The starting design was a 125-residue nanobody, modelled with its CDR2 and CDR3 loops against a largely helical surface of a Mu-like prophage FluMu gp41 family protein from Piscirickettsia. Structures and outcomes here were computed, with no affinity ever measured.

Target: MQKYLLKHPLHSRGKKITCVNIRRAKVADLQEARYSENKLDNIIQLVSKLCNLPTPQVLELDQEDFSKITLLIIEHLCISHGGDSHFYQELWGPCIP

Starting design: QVQLVESGGGLVQTGGSLRLSCAASGRTSDLIVMGWFRQAPGKEREFVSSIVPSSGIRFYANSVKGRFTISRDNAKNTVYLQMNSLKAEDTAVYYCAASSLFPWWDWSEENFAYWGQGTQVTVSS

Folding the sequences together gives this model.
């Protein structure tokens, strides 16, 4: 599990969210993140699952924070596995070491 | 502010090779991705390749896979595009670009905030 401190905290229902915890992806998470032909919709769902953050709150993330969170997720998947998994290739294209 | 300076363009024969360089200066610590676009005469600017300098993850347009290789030298804040097996259709002005975003789902020029001046690559048949 990795902590990421939001540069732009979320304000939702009177609560301030200043950081997110990003868990490691399981195979099921990657399989489910292929539910749409729209790649952005799929990554929004993946971020929601891995950060334990409801989709409406993911949509409220500043673009800078969303970019950094998705980069952290993809770097882990690409570097750790060498990028040859069928699931990674179809979602993000082949990782190149 | 970030400044990008390209070099390495020129005239080359079909089947030849050329290496482009792009040096970044200024506030480069906020950059997430650097890459290359190209614009042929009368066409829209198109994505060629990008790299995440911190990790080395690279992306390529389908038209250049297997022929072009992007790389980086983080000590010099420089990225390179090695272009091999050049074809007439590779003739274009090549632009270095950089972004503080990671737009892996859409490598469109709108997602890149910083641009170089462009360098001409001409492939003669």
């Amino acid at each position: 599990m990795q902590k990421y401190l939001l540069k732009h905290p979320l304000h939702s229902r009177g609560k301030k969210i200043t950081c997110v915890n990003i868990r490691r992806a399981k195979v099921a998470d990657l399989q489910e993140a292929r539910y749409s032909e729209n790649k952005l919709d799929n990554i929004i769902q993946l971020v929601s699952k891995l950060c334990n953050l409801p989709t409406p709150q993911v949509l409220e993330l500043d673009q800078e924070d969303f970019s950094k969170i998705t980069l952290l997720i993809i770097e882990h998947l690409c570097i750790s596995h060498g990028g040859d998994s069928h699931f990674y290739q179809e979602l993000w294209g082949p990782c190149i070491p | 502010q970030v400044q990008l300076v390209e070099s390495g363009g020129g005239l080359v024969q079909t089947g030849g090779s050329l290496r482009l360089s792009c040096a970044a200066s200024g506030r480069t610590s906020d950059l997430i991705v650097m890459g290359w676009f190209r614009q042929a005469p009368g066409k829209e600017r198109e994505f060629v390749s990008s790299i995440v300098p911190s990790s080395g993850i690279r992306f390529y347009a389908n038209s250049v896979k297997g022929r072009f290789t992007i790389s980086r030298d983080n000590a010099k804040n420089t990225v390179y595009l090695q272009m091999n097996s050049l074809k007439a259709e590779d003739t274009a002005v090549y632009y270095c670009a950089a972004s503080s975003l990671f737009p892996w789902w859409d490598w469109s020029e709108e997602n890149f905030a910083y641009w170089g001046q462009g360098t001409q690559v001409t492939v003669s048949s």

Numbering is sequential along each chain, not by an antibody scheme. In CDR3, Leu101 lay against the target's Gln63, while Phe102, Trp104 and Trp105 covered a mostly nonpolar patch including the target's Leu40, Ile43, Phe66, Leu71 and Ile74. In CDR2, Val52, Ser55 and Ile57 met the target's Leu71, Glu75 and Cys78. The binder's Arg58 and framework Tyr60 reached Ile96 in the target's tail. Each variant carried substitutions in the nanobody and was compared with the running best, initially this design.

Ser55→Asp was predicted to bind worse. The serine had hydrogen-bonded to the target's Glu75, and the variant could not be placed reliably. Replacing a hydroxyl with a carboxylate probably traded that bond for repulsion between like charges.

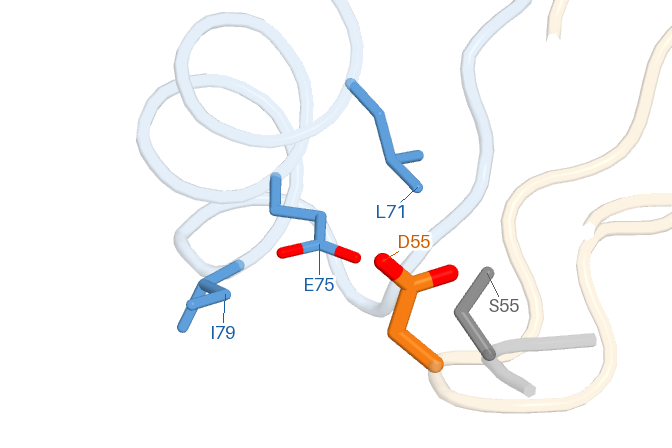
Ser55→Asp near the target's Leu71, Glu75 and Ile79, with the old side chain gray, the new one orange and target residues blue. Throughout, dashed lines are the polar contacts of just the one model drawn; the discussion ignores those that don't recur across predictions.

Trp104→Tyr came out ahead in the prediction and became the running best. The tryptophan had rested against the target's Ile43, Ile74, Leu91 and Trp92. Tyrosine kept Ile74 and Trp92 and added hydrogen bonding to the target's backbone at Trp92 and Gly93. An aromatic ring with a polar tip seemed to suit this border between nonpolar side chains and exposed backbone.

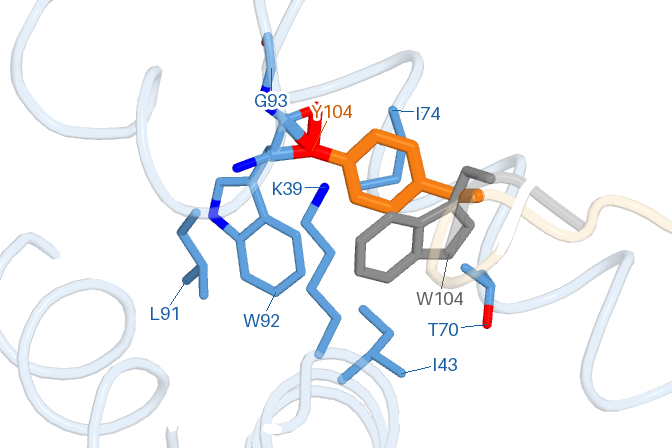
Trp104→Tyr among the target's Ile43, Ile74, Leu91, Trp92 and Gly93.

Trp105→Phe was strongly disfavored by the calculation. The indole had lain against the target's Lys39, Leu40 and Phe66, and no dependable pose emerged without it. The smaller ring may have covered too little of that surface.

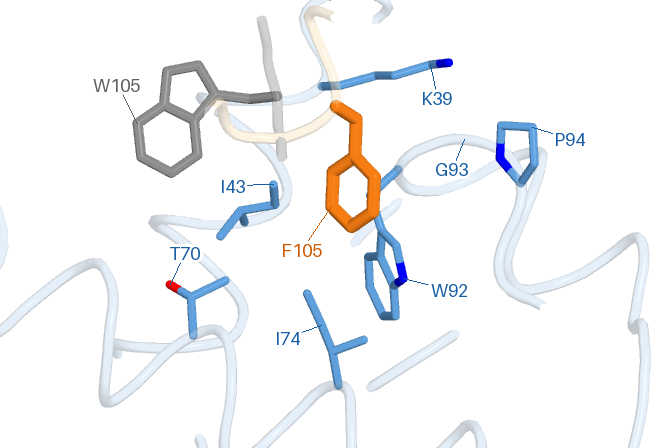
Trp105→Phe with the target's Lys39, Ile43, Thr70 and Ile74.

With Ile32→Val + Phe102→Tyr, predicted binding was greatly reduced and the pose became uncertain. Ile32, in CDR1, had only grazed the target's Lys68 and Leu71. Phe102 had nestled against the target's Ser67, Thr70, Leu71 and Ile74, with a backbone hydrogen bond to Ser67. An added hydroxyl might fit poorly there, but the two substitutions were not separated.

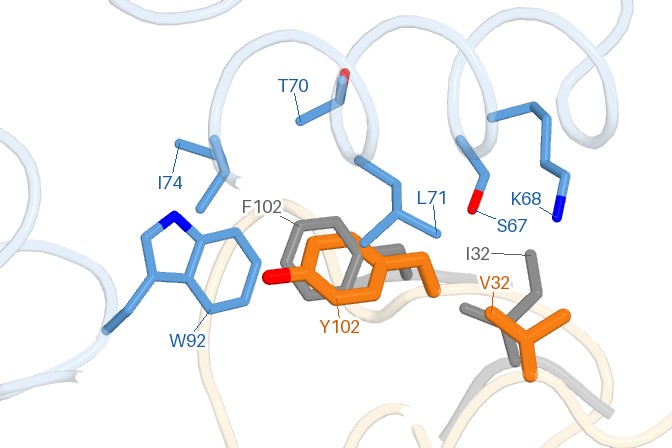
Ile32→Val + Phe102→Tyr near the target's Ser67, Lys68, Leu71 and Ile74.

Ile57→Val + Arg58→Glu fell far behind in the prediction, with no trustworthy placement. Ile57 had touched the target's Glu75 and Cys78, while Arg58 was by then hydrogen-bonded to the target's backbone at Ile96 and Pro97. Shortening the isoleucine could have loosened the fit, or glutamate could have been repelled by the terminal carboxylate of Pro97.

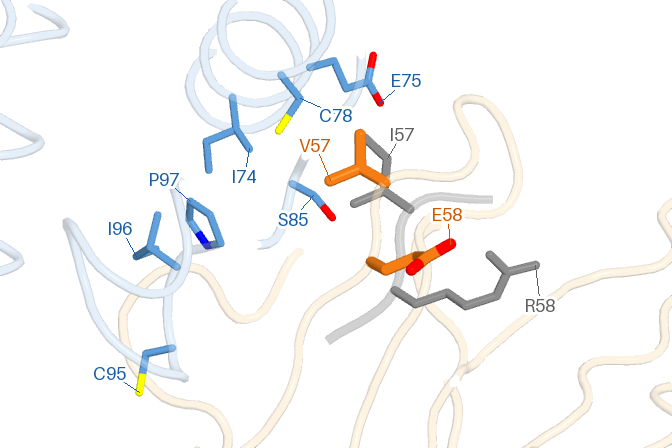
Ile57→Val + Arg58→Glu beside the target's Glu75, Cys78, Ile96 and Pro97.

Phe102→Ile was predicted to be very harmful. The ring had spanned the target's helix from Ser67 to Ile74, and the isoleucine variant found no convincing pose. Hydrophobicity alone was apparently insufficient, since a short, branched side chain cannot offer the same flat face.

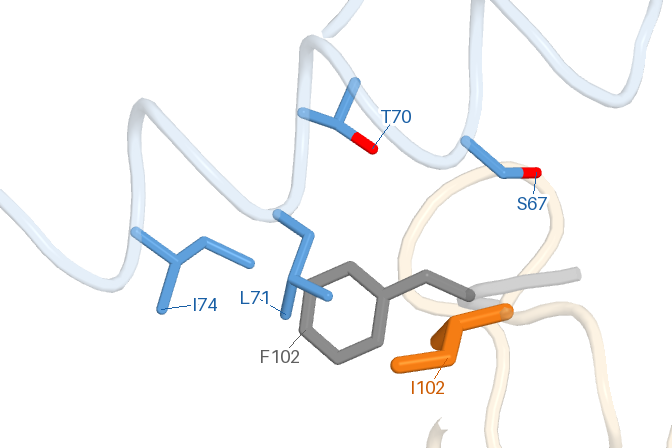
Phe102→Ile against the target's Ser67, Thr70, Leu71 and Ile74.

Glu110→Gly left predicted binding essentially unchanged. Neither residue at this CDR3 position made lasting contact with the target, which plausibly explains the tolerance. The glutamate stayed.

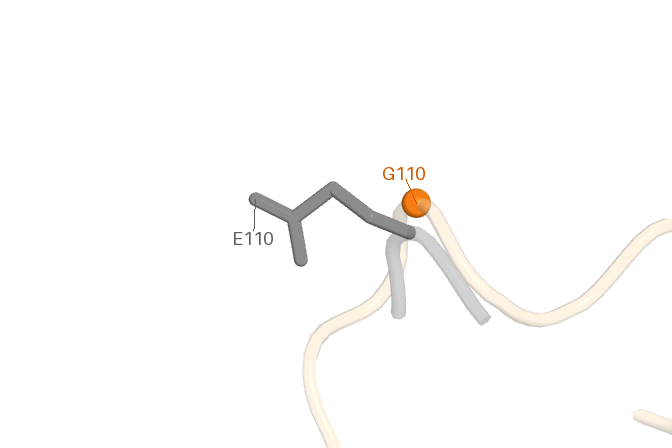
Glu110→Gly, with no target residue close enough to be drawn.

Ser100→Glu was predicted to be harmless, though no improvement, and was not kept. Despite adjoining the binder's Leu101, neither serine nor glutamate engaged the target consistently, so the added charge presumably had little to act on.

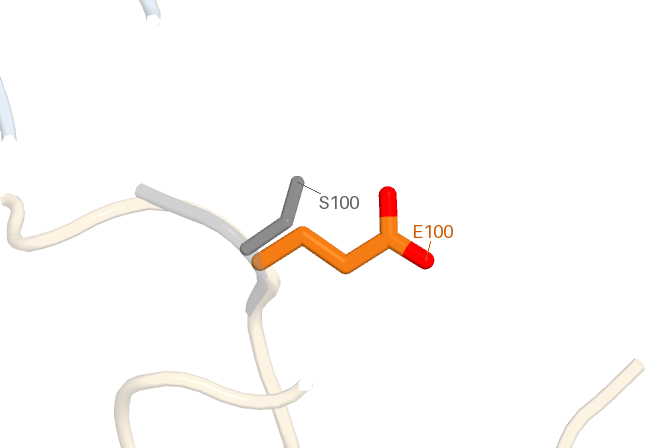
Ser100→Glu, with no target residue within drawing range.

Tyr104→Ile was predicted to bind worse, and its placement was unreliable. Isoleucine could supply neither the ring that had met the target's Ile74 and Trp92 nor a hydroxyl for the nearby backbone. Since tryptophan had also been accommodated, the site appeared to prefer an aromatic.

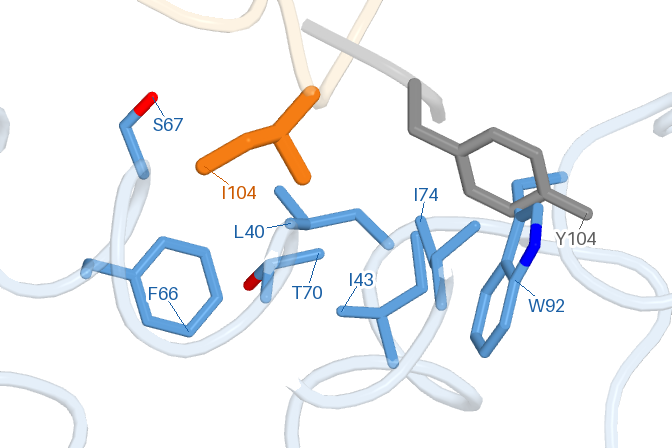
Tyr104→Ile near the target's Ile43, Ile74 and Trp92.

Pro53→Leu + Ser54→Arg was favored by the calculation, and both were carried forward. Ser54 had merely brushed the target's Glu75, whereas arginine formed a salt bridge with it and lay against the target's Leu71. Position 53 had no persistent contact before or after, and the binder's Phe102 lost its packing against the target's Ser67. The salt bridge was the likeliest source of the gain, although removing proline may also have relaxed the loop.

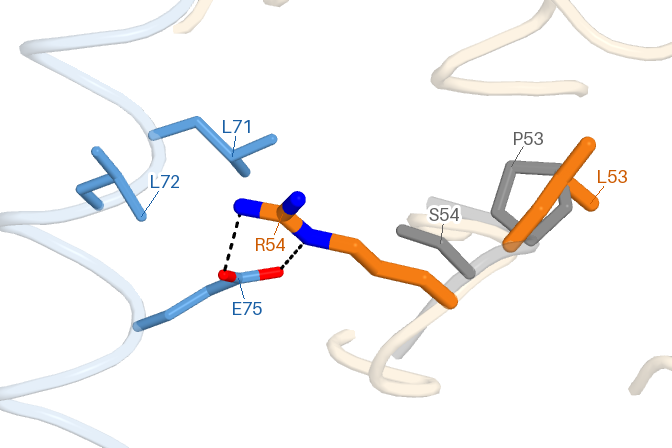
Pro53→Leu + Ser54→Arg beside the target's Leu71, Leu72 and Glu75.

Arg54→Ser + Arg58→Pro was predicted to bind much worse, leaving the pose unresolved. Serine could not maintain the salt bridge to the target's Glu75, while Arg58 had by now only skimmed the target's Pro94 and Pro97. The lost bridge was a plausible cause, but proline also constrains the backbone, and the effects could not be told apart.

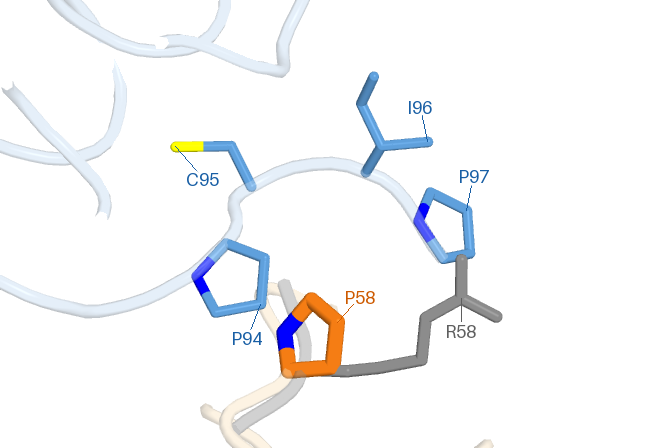
Arg58→Pro near the target's Pro94, Cys95, Ile96 and Pro97.

The calculation strongly disfavored Arg54→Trp + Arg58→Phe, which gave no reliable complex. Tryptophan might have covered the target's Leu71 but had no charge to offer Glu75, and phenylalanine replaced an arginine with only marginal contacts. Either added bulk or lost positive charge could have been responsible.

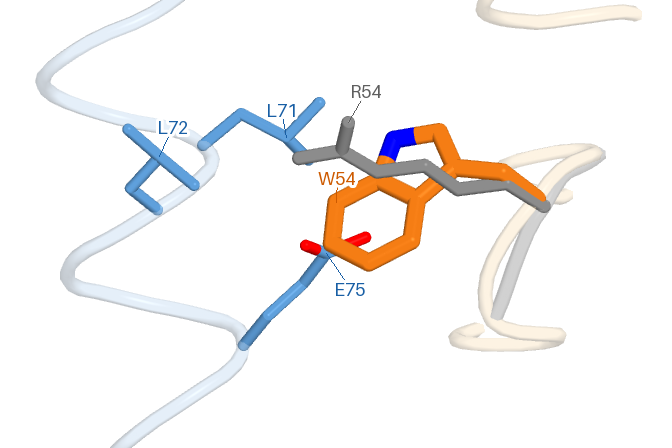
Arg54→Trp, laid onto the earlier design's pose, with the target's Leu71, Leu72 and Glu75.

Leu101→Val sharply reduced predicted binding. Leucine had leaned on the target's Gln63 and Ser67, and the valine variant could not be positioned with confidence. Shorter and branched nearer the backbone, valine may have fallen short of them or disturbed CDR3.

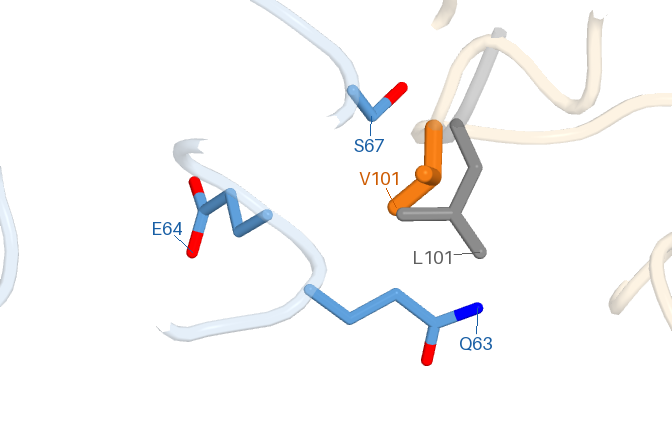
Leu101→Val, laid onto the earlier design's pose, with the target's Gln63, Glu64 and Ser67.

Arg54→Tyr + Trp105→Arg came out far behind in the prediction, without a credible pose. It removed both the salt bridge to the target's Glu75 and the indole lying across the target's Lys39, Leu40, Phe66, Ser67 and Thr70. A positive charge beside Lys39 and nonpolar side chains seemed a poor match, though neither substitution was isolated.

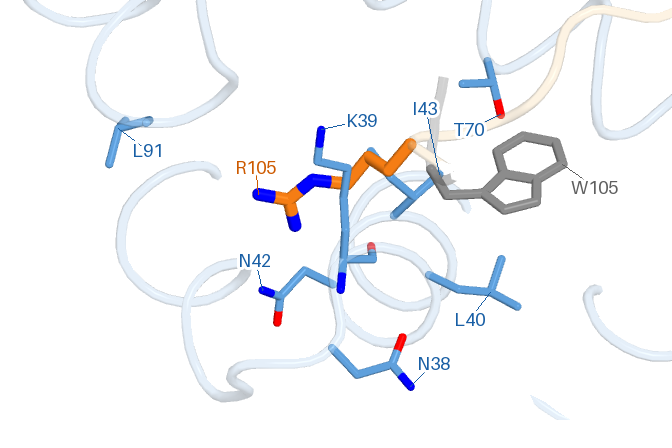
Trp105→Arg, laid onto the earlier design's pose, near the target's Lys39, Leu40, Ile43 and Thr70.

Arg58→Pro + Pro103→Met was predicted to bind much better and became the running best. The pose shifted, and the binder's Phe59 gained contact with the target's Ile96, while its Tyr104 met the target's Pro97 and hydrogen-bonded to that residue's backbone. The new residues themselves touched little. Pro58 grazed the target's Trp92, where arginine had skimmed Pro94 and Pro97, and Met103 brushed the target's Gln63, where proline had made no steady contact. Moving a proline out of one loop and into another may have reseated the nanobody, but neither substitution could be credited alone. The earlier setback with Pro58 evidently depended on its context, which had included Ser54 and Pro103.

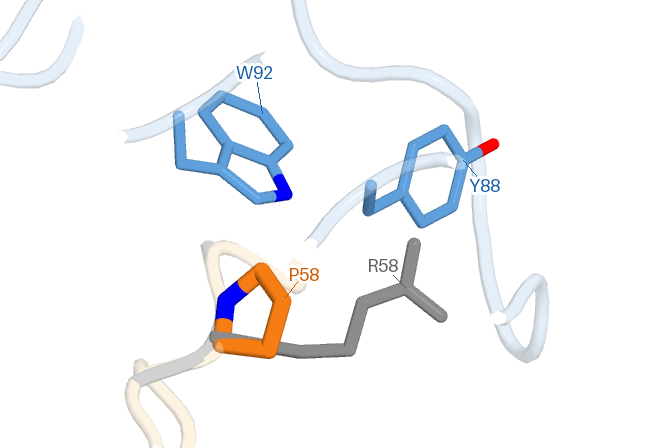
Arg58→Pro, with the old binder laid onto the new pose, near the target's Tyr88 and Trp92.

Ile57→Tyr + Tyr104→Trp was predicted to be very harmful, and the pose became doubtful. Ile57 had sat against the target's Glu75 and Cys78. Tyr104 had touched the target's Lys39, Ile43, Ile74, Ile96 and Pro97, hydrogen-bonding to the backbone of Pro97. Both replacements were larger and might have crowded the interface, and tryptophan lacked the hydroxyl.

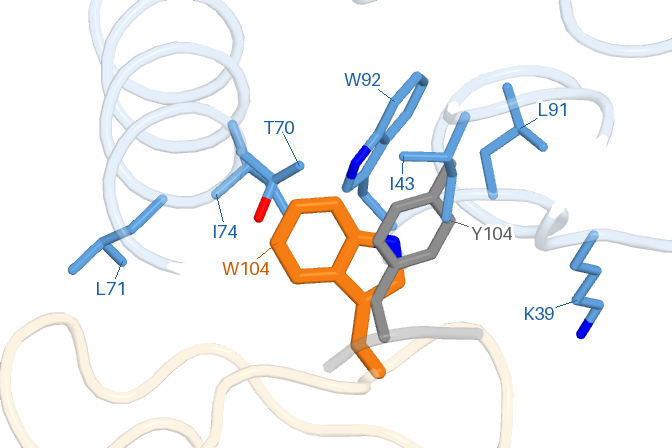
Tyr104→Trp among the target's Lys39, Ile43, Ile74 and Trp92.

The best design overall carried Pro53→Leu + Ser54→Arg + Arg58→Pro + Pro103→Met + Trp104→Tyr. It was predicted to bind far better than the start, with a confidently modelled interface.

Final design: QVQLVESGGGLVQTGGSLRLSCAASGRTSDLIVMGWFRQAPGKEREFVSSIVLRSGIPFYANSVKGRFTISRDNAKNTVYLQMNSLKAEDTAVYYCAASSLFMYWDWSEENFAYWGQGTQVTVSS

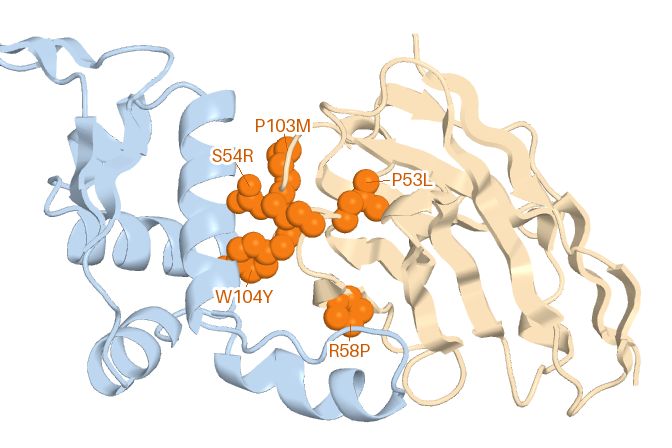
The final complex, with the target pale blue, the binder pale orange and side chains that differ from the start as orange spheres.

For this target, the predictions favored aromatic CDR3 side chains on the nonpolar helical surface. Phe102 covered the target's Thr70, Leu71 and Ile74, Trp105 covered its Lys39, Leu40, Ile43 and Phe66, and Tyr104 linked the helices to its tail, with Leu101 reaching its Gln63 alongside. Around the target's Glu75, they favored a positive Arg54 and a hydrogen-bonding Ser55, flanked by aliphatic Val52 and Ile57. The binder's Phe59 and Tyr60 completed the interface at the target's Ile96 and Gln89. Support for Leu53, Arg54, Ile57, Pro58 and Met103 came only from paired substitutions, while positions 100 and 110 tolerated the changes tried. The predictions argued against an acid at position 55, smaller side chains at 101, 102 or 105, and losing the ring at 104, and every variant that gave up Arg54 fell far behind.